# Reading a nanobody interface with a PIN domain

The surface under study belongs to a PIN domain-containing protein from Actinoplanes. A nanobody covers a patch where hydrophobic side chains from strands and a helix lie among loops with accessible backbone groups.

Target: MIQVRPHILDASALVELFSGHPRLMRLLDDADAGDRFVIVPTLAIAEAQAVLNARQSHWDRILGVRSLLTIDLSPHVAVEIGRLAAPRLARHPVRPPLAGPLMTAQVLHEAQMLNGVIVTRVPEPYDGHDVAVQTI

Starting nanobody: QVKLEESGGGLVQAGRSLRLSCAASEHAFRAVLMGWFRQAPGKERESVAVIFRSTGKTSYADSVKGRFTISRDNAKKTLYLQMNSLKPEDTAVYYCAAFSKDGRSSISWGQGTQVTVSS

Predicted complex (target, then binder):
């Protein structure tokens, strides 16, 4: 029996989902059937939306998928996210798109807490951490 | 308003069994997903077992597969973790969690219960 781990989408994965990436569309179909657990951290939504400028109705459709859950940013978790992001934020300036330090820190935090698999097109921010990454 | 309360932890000899319980409020028990997580000293919290409300499907960490069983009692609004053949590496604080989709926090955590397995 295959172990079911939550899949955690970062901003780059969300942009690919809006582009119709076949593997991500299949992941959502599985989640809607209740066969897979998908997590979308709130900062990943924010960063993806900054690029996508998508209609709210499109977001509502995606976020309405049955076993797709969002994770809000509580004050306690926000402090941890800031701590995790600090080394990258202290570095000067040119950042890859869709790999923001705060967004990737939230993704990393939730993957560690939930033993999840990070789904991303940009895996470098997660290097050196004990987390599973699925590059798309 | 979302309440989760774990019980059943304690000190146990290796090879023995424990059953953890998580009493949940009605709102928490309607969560899309419930599960057990654990955190050992000096380590990060990890998923142990999860159960989907709609399908009843379960998933386990490789380290516990075949030894631990997650289950729900709908009448009692209680989540269980039956832990058999316990090992010293199972020593941790165990947390019950509920994952809701209805516009509040996506994850609610219990306070945790200590499980200590002596060799």
């Amino acid at each position: 029996m295959i172990q079911v781990r939550p899949h955690i989408l970062d901003a780059s994965a969300l942009v690919e989902l809006f582009s119709g990436h076949p593997r991500l569309m299949r992941l959502l179909d599985d989640a809607d059937a209740g066969d897979r657990f998908v997590i979308v951290p709130t900062l990943a939504i924010a960063e993806a939306q900054a690029v996508l400028n998508a209609r709210q109705s499109h977001w509502d459709r995606i976020l309405g998928v049955r076993s797709l859950l969002t994770i809000d940013l509580s004050p306690h978790v926000a402090v941890e996210i800031g701590r995790l992001a600090a080394p990258r934020l202290a570095r000067h300036p040119v950042r890859p798109p869709l790999a923001g330090p705060l967004m990737t820190a939230q993704v990393l935090h939730e993957a560690q807490m939930l033993n999840g698999v990070i789904v991303t097109r940009v895996p470098e921010p997660y290097d050196g951490h004990d987390v599973a990454v699925q590059t798309i | 308003q979302v309440k989760l309360e774990e019980s059943g932890g304690g000190l146990v000899q290796a090879g023995r069994s424990l059953r953890l319980s998580c009493a949940a409020s009605e709102h928490a028990f309607r969560a899309v997903l419930m599960g057990w997580f654990r955190q050992a000293p000096g380590k990060e919290r990890e998923s142990v077992a999860v159960i989907f409300r709609s399908t009843g499907k379960t998933s386990y960490a490789d380290s516990v597969k075949g030894r631990f069983t997650i289950s729900r009692d709908n009448a009692k609004k209680t989540l269980y973790l039956q832990m058999n053949s316990l090992k010293p590496e199972d020593t941790a604080v165990y947390y019950c969690a509920a994952f809701s989709k209805d516009g509040r926090s996506s994850i609610s955590w219990g306070q945790g219960t200590q499980v200590t397995v002596s060799s």

Every structure and binding effect here is computed rather than measured. Each mutant is made from and compared with the baseline, the best design so far. Numbering runs sequentially along each chain, not by an antibody scheme.

## 1. Phe99 to Lys, Ser106 to Gln

In the binder's CDR3, Phe99 rests against target Phe37, Leu69 and Leu114, while Ser106 hydrogen-bonds to the backbone of target Thr70. With these mutations, predicted affinity falls. No reliable pose emerges, and the baseline stays. Placing a charge among hydrophobic residues is a plausible cause, though Gln106 may contribute.

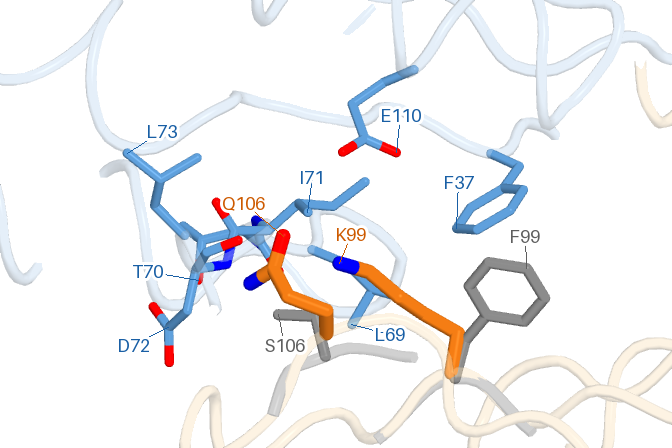
Phe99 to Lys and Ser106 to Gln on the earlier pose, with old side chains gray, new ones orange, and target residues, including Phe37, Leu69 and Thr70, blue. The close-ups each come from a single predicted structure, whose polar contacts are dashed; a bond that most other predictions lack is treated as absent in the text.

## 2. Val32 to Asn, Asp102 to Arg

Val32 in CDR1 grazes target Arg66, Ser67 and Leu69; Asp102 in CDR3 has no lasting contact. This mutant is predicted to bind worse. Its placement is uncertain, so contacts cannot tell us which mutation is responsible.

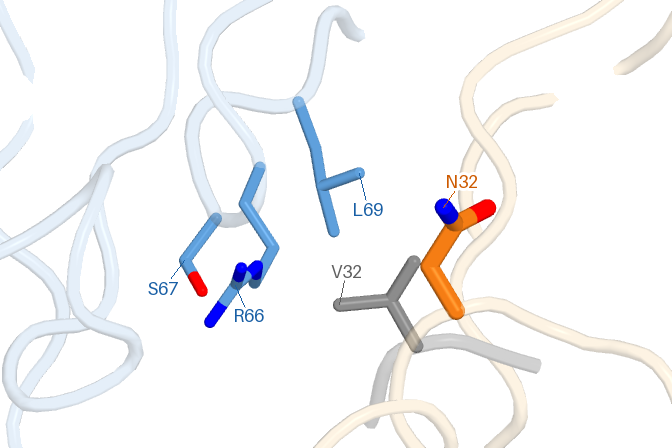
Val32 to Asn beside target Arg66, Ser67 and Leu69.

## 3. Phe52 to Tyr

Phe52 in CDR2 lies against target Arg36 and Phe37. Given an extra hydroxyl, the binder is expected to bind much as before. Tyr52 leans on target Gly34 instead, apparently an even trade, and is not kept.

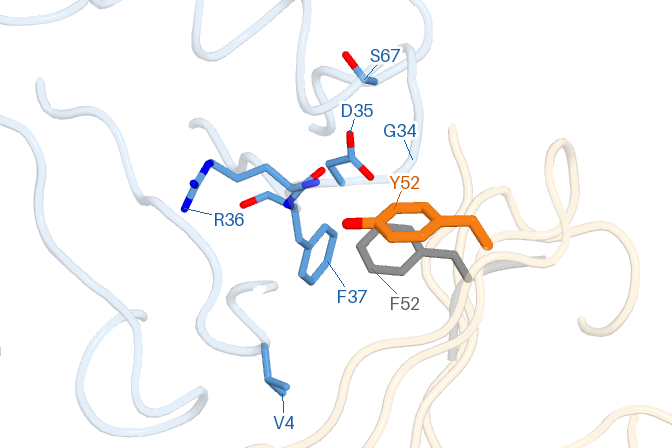
Phe52 to Tyr near target Gly34, Arg36 and Phe37.

## 4. Phe99 to Val, Ser105 to Val

Phe99 covers the target's hydrophobic patch, while Ser105, also in CDR3, brushes target Asp72. When both become valine, predicted affinity drops. There is no dependable pose. Valine may be too short to replace the ring, but that mutation is not tested alone.

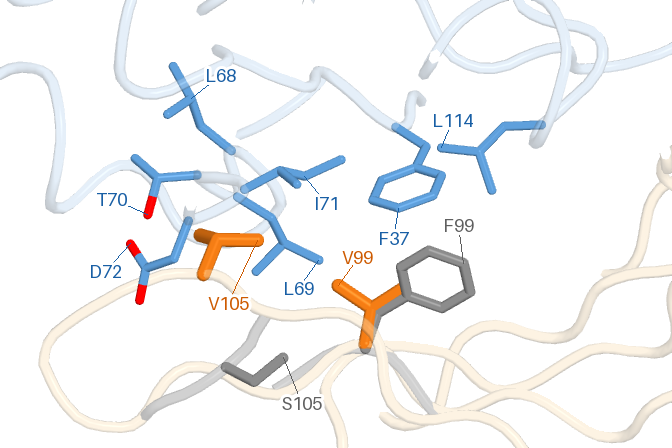
Phe99 to Val and Ser105 to Val on the earlier pose, with target Phe37, Leu69, Asp72 and Leu114.

## 5. Phe52 to Pro

The baseline still has Phe52 against target Arg36 and Phe37. The proline mutant is modelled as a poorer binder. It cannot be placed with confidence; proline restricts the backbone and lacks an amide hydrogen, so it may distort CDR2.

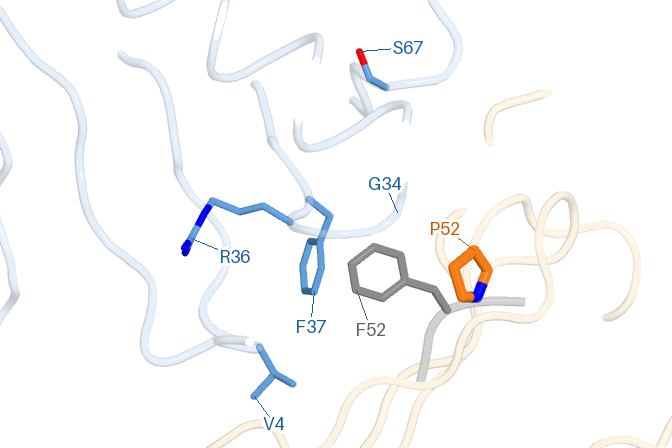
Phe52 to Pro near target Arg36 and Phe37.

## 6. Ser54 to Asn, Ser106 to Arg

Ser54 in CDR2 just reaches target Arg66, and Ser106 bonds to the backbone of target Thr70. Carrying both mutations, the binder is predicted to bind about as readily. Asn54 remains marginal and Arg106 only skims Thr70, suggesting that the lost hydrogen bond is dispensable. Neither is kept.

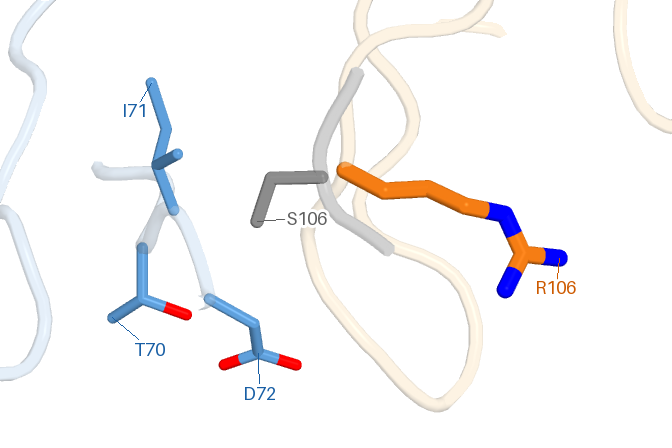
Ser106 to Arg beside target Thr70, Ile71 and Asp72.

## 7. Phe52 to Leu, Thr58 to Ser

Within CDR2, Phe52 meets target Arg36 and Phe37, while Thr58 has no stable partner. With this pair, predicted affinity rises, and the mutant becomes the baseline.

Leu52 retains contact with target Phe37, and Ser58 forms a backbone-to-backbone hydrogen bond with target Val4. Binder Thr55 gains a bond to the backbone of target Gly34, although CDR3 loses some packing. Smaller side chains may let CDR2 settle closer; the credit belongs to the pair.

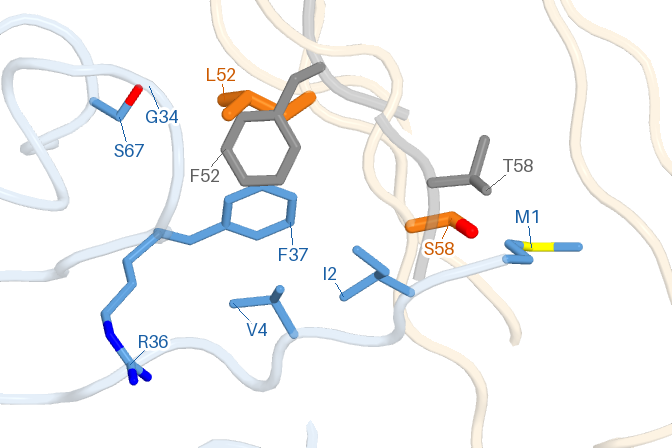
Phe52 to Leu and Thr58 to Ser with target Ile2, Val4 and Phe37.

## 8. Ser59 to Gly

Ser59 in CDR2 sits against target Val4 and hydrogen-bonds to its backbone. The glycine mutant is predicted to bind far better and is carried forward.

The pose shifts, leaving Gly59 in faint contact with target Met1, Ile2 and Val4. In the framework, Arg45 regains target Met113, Ser47 makes a backbone hydrogen bond with target Asn115, and Glu44 approaches the like-charged target Asp130. Binder Leu52 leaves target Phe37. Removing a side chain probably permits a better overall fit that outweighs the local losses.

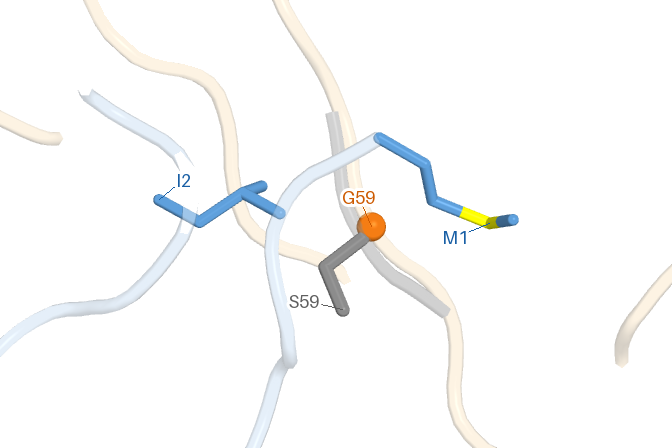
Ser59 to Gly near target Met1 and Ile2, with the old binder laid onto the new pose.

## 9. Arg30 to Asn

Arg30 in CDR1 makes no consistent contact. With asparagine there, the binder is expected to bind as before. Asn30 also finds no partner, which likely explains the indifference, and the baseline stands.

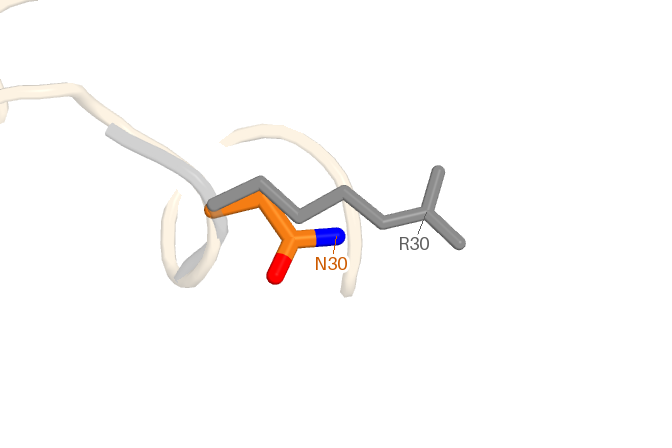
Arg30 to Asn, with no target residue close enough to draw.

## 10. Ser54 to Trp, Thr55 to Asn

Both CDR2 residues only graze target Arg66. On replacing them, computed affinity rises, giving a new baseline.

Trp54 spreads over target Ala33, Gly34 and Arg66, while Asn55 lightly touches the first two. Binder Leu52, Phe99 and Ser105 gain contacts with target Ile2, Ile39 and Thr70, respectively. The broad indole plausibly helps by covering loop surface beyond serine's reach, though Asn55 may share the credit.

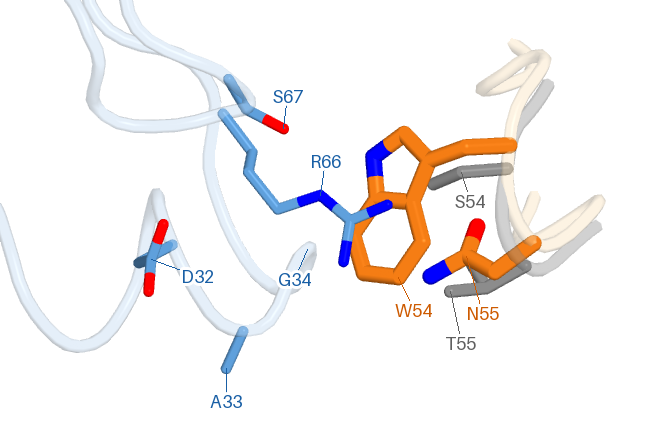
Ser54 to Trp and Thr55 to Asn with target Ala33, Gly34 and Arg66.

## 11. Ser100 to Gln

Ser100 in CDR3 brushes target Leu69. This mutant is predicted to bind about as well. Gln100 makes only glancing contact with target Leu69 and Thr70, seemingly too little to matter, and is not kept.

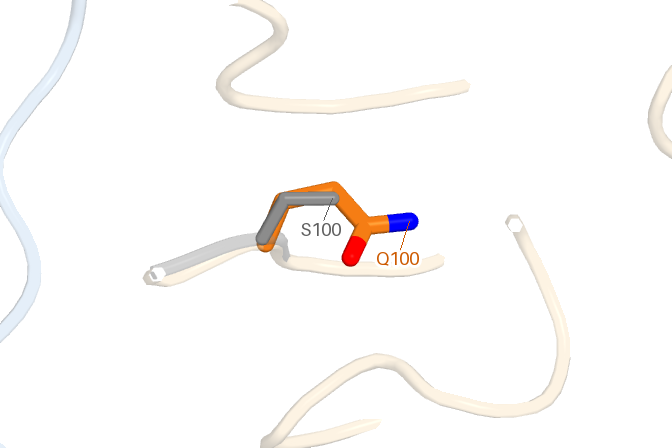
Ser100 to Gln, with no target residue near enough to show.

## 12. Leu33 to His, Phe99 to Trp

Leu33 in CDR1 presses on target Phe37; binder Phe99 spans target Phe37, Ile39, Leu69 and Leu114. So modified, the binder is predicted to bind far less readily.

His33 keeps target Phe37, reaches Leu69 and hydrogen-bonds to Ser67, but Trp99 holds only Leu69. The bigger ring may fit poorly, or histidine may be too polar for this patch. Both are discarded.

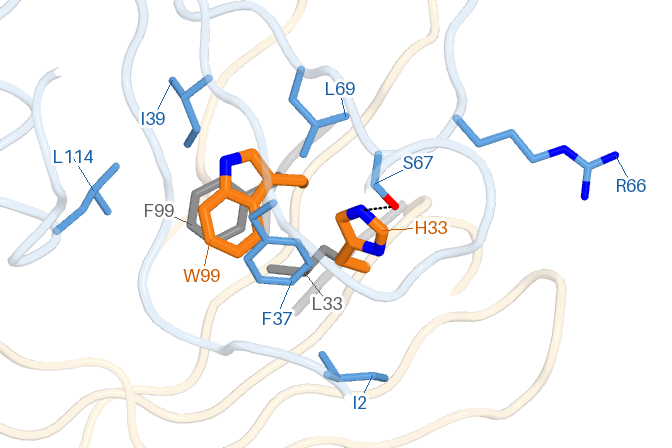
Leu33 to His and Phe99 to Trp with target Phe37, Ile39, Ser67, Leu69 and Leu114.

## 13. Ser100 to Gln, Ser106 to Lys

These CDR3 serines lightly touch target Leu69 and Thr70, respectively. With both replaced, predicted affinity holds steady. Gln100 stays peripheral, while Lys106 hydrogen-bonds to target Thr70 and forms a salt bridge with Asp72. The cost of shedding water, or packing lost at binder Phe99 and Trp109, may offset these gains. The baseline is unchanged.

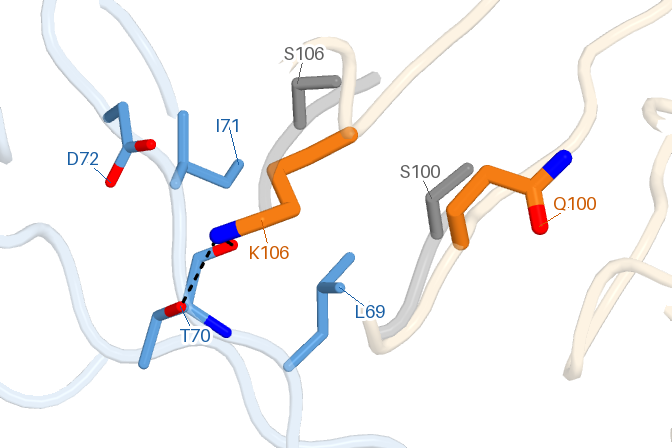
Ser100 to Gln and Ser106 to Lys with target Leu69, Thr70 and Asp72.

## 14. Asp102 to Ala, Ser106 to Lys

Binder Asp102 lacks a regular partner, and Ser106 skims target Thr70. The mutant is expected to bind about equally well and is not kept. Ala102 stays clear, and Lys106 merely grazes Thr70, so its earlier salt bridge looks unreliable.

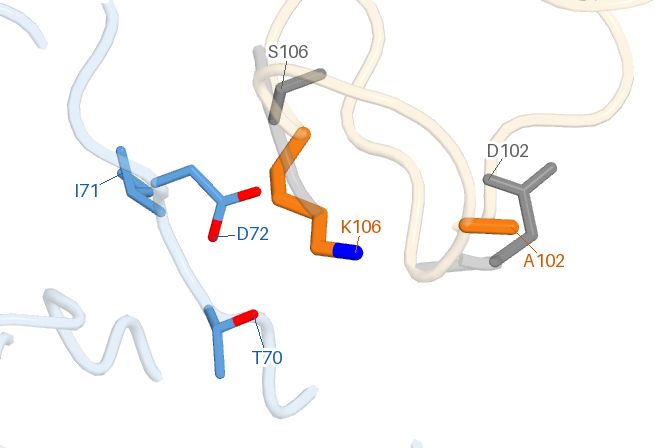
Asp102 to Ala and Ser106 to Lys with target Thr70, Ile71 and Asp72.

## 15. Leu52 to Phe, Ser58 to Thr

Binder Leu52 now rests on target Ile2 and Gly34, and Ser58 pairs backbones with Ile2. With the starting residues restored, predicted binding is far weaker, and the baseline stays.

Phe52 adds target Arg36, Phe37 and Ser67, and Thr58 keeps the pairing. However, binder Ser47 and Lys57 lose hydrogen bonds to target Asn115 and Ala33, respectively. Extra bulk may unseat the wider interface even while adding local contacts.

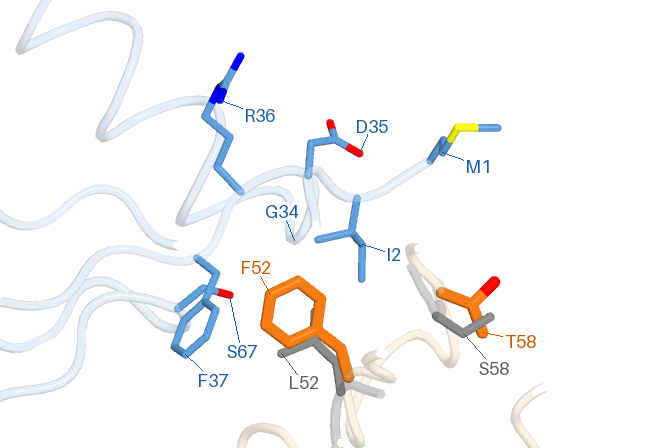
Leu52 to Phe and Ser58 to Thr with target Ile2, Gly34, Arg36 and Phe37.

## 16. Leu33 to Val, Trp54 to Tyr

Binder Leu33 contacts target Phe37, and Trp54 covers target Ala33, Gly34 and Arg66. When both shrink, predicted affinity falls. Val33 still reaches Phe37, but Tyr54 retains only Arg66, and binder Lys57 loses its bond to target Ala33. Reduced loop coverage is a likely cause, although valine may contribute.

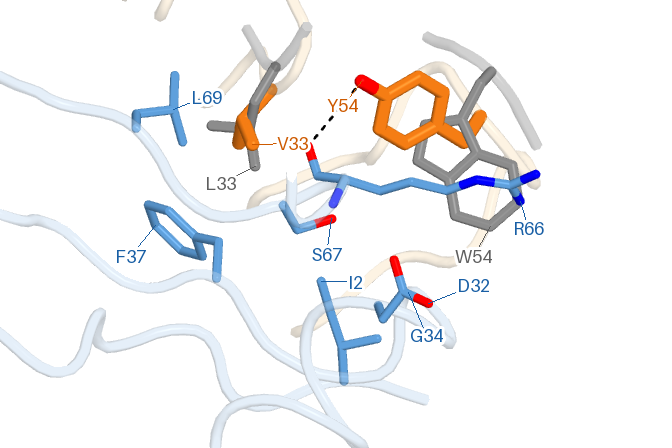
Leu33 to Val and Trp54 to Tyr with target Gly34, Phe37 and Arg66.

## What this target wants

The best design is mutant 10, predicted to bind far better than the start. It carries Phe52 to Leu, Ser54 to Trp, Thr55 to Asn, Thr58 to Ser and Ser59 to Gly.

Final nanobody: QVKLEESGGGLVQAGRSLRLSCAASEHAFRAVLMGWFRQAPGKERESVAVILRWNGKSGYADSVKGRFTISRDNAKKTLYLQMNSLKPEDTAVYYCAAFSKDGRSSISWGQGTQVTVSS

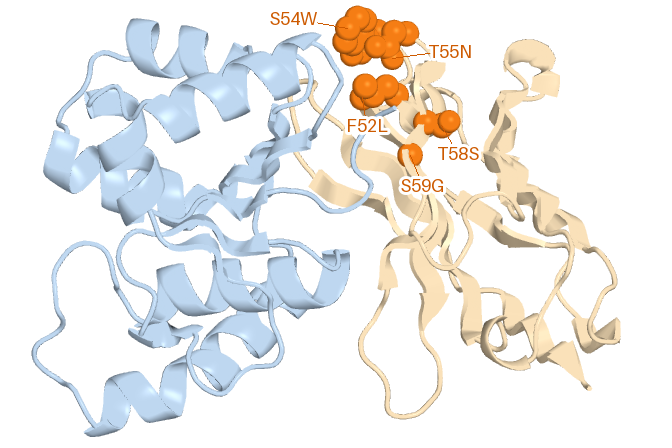
The final complex, with the target pale blue, the binder pale orange and side chains that differ from the start as orange spheres.

The predictions favor a hydrophobic center, with binder Leu33 and Phe99 on the patch around target Phe37, and binder Phe37, Ile107 and Trp109 around target Leu114. At the rim, binder Lys101 bonds to the backbones of target Leu63, Val65 and Leu68, and Lys57 pairs with target Asp35, though neither lysine is varied.

In CDR2 they favor compact residues near the target's N-terminus, namely Gly59 and the Leu52 and Ser58 pair, along with a broad ring at 54, accompanied by Asn55, over the target's loops.

They argue against proline at 52 and against restoring Phe52 with Thr58. Replacing Phe99 also looks risky, although each such mutant carries a second mutation. The polar or charged replacements tried at 30, 100 and 106 bring no predicted gain.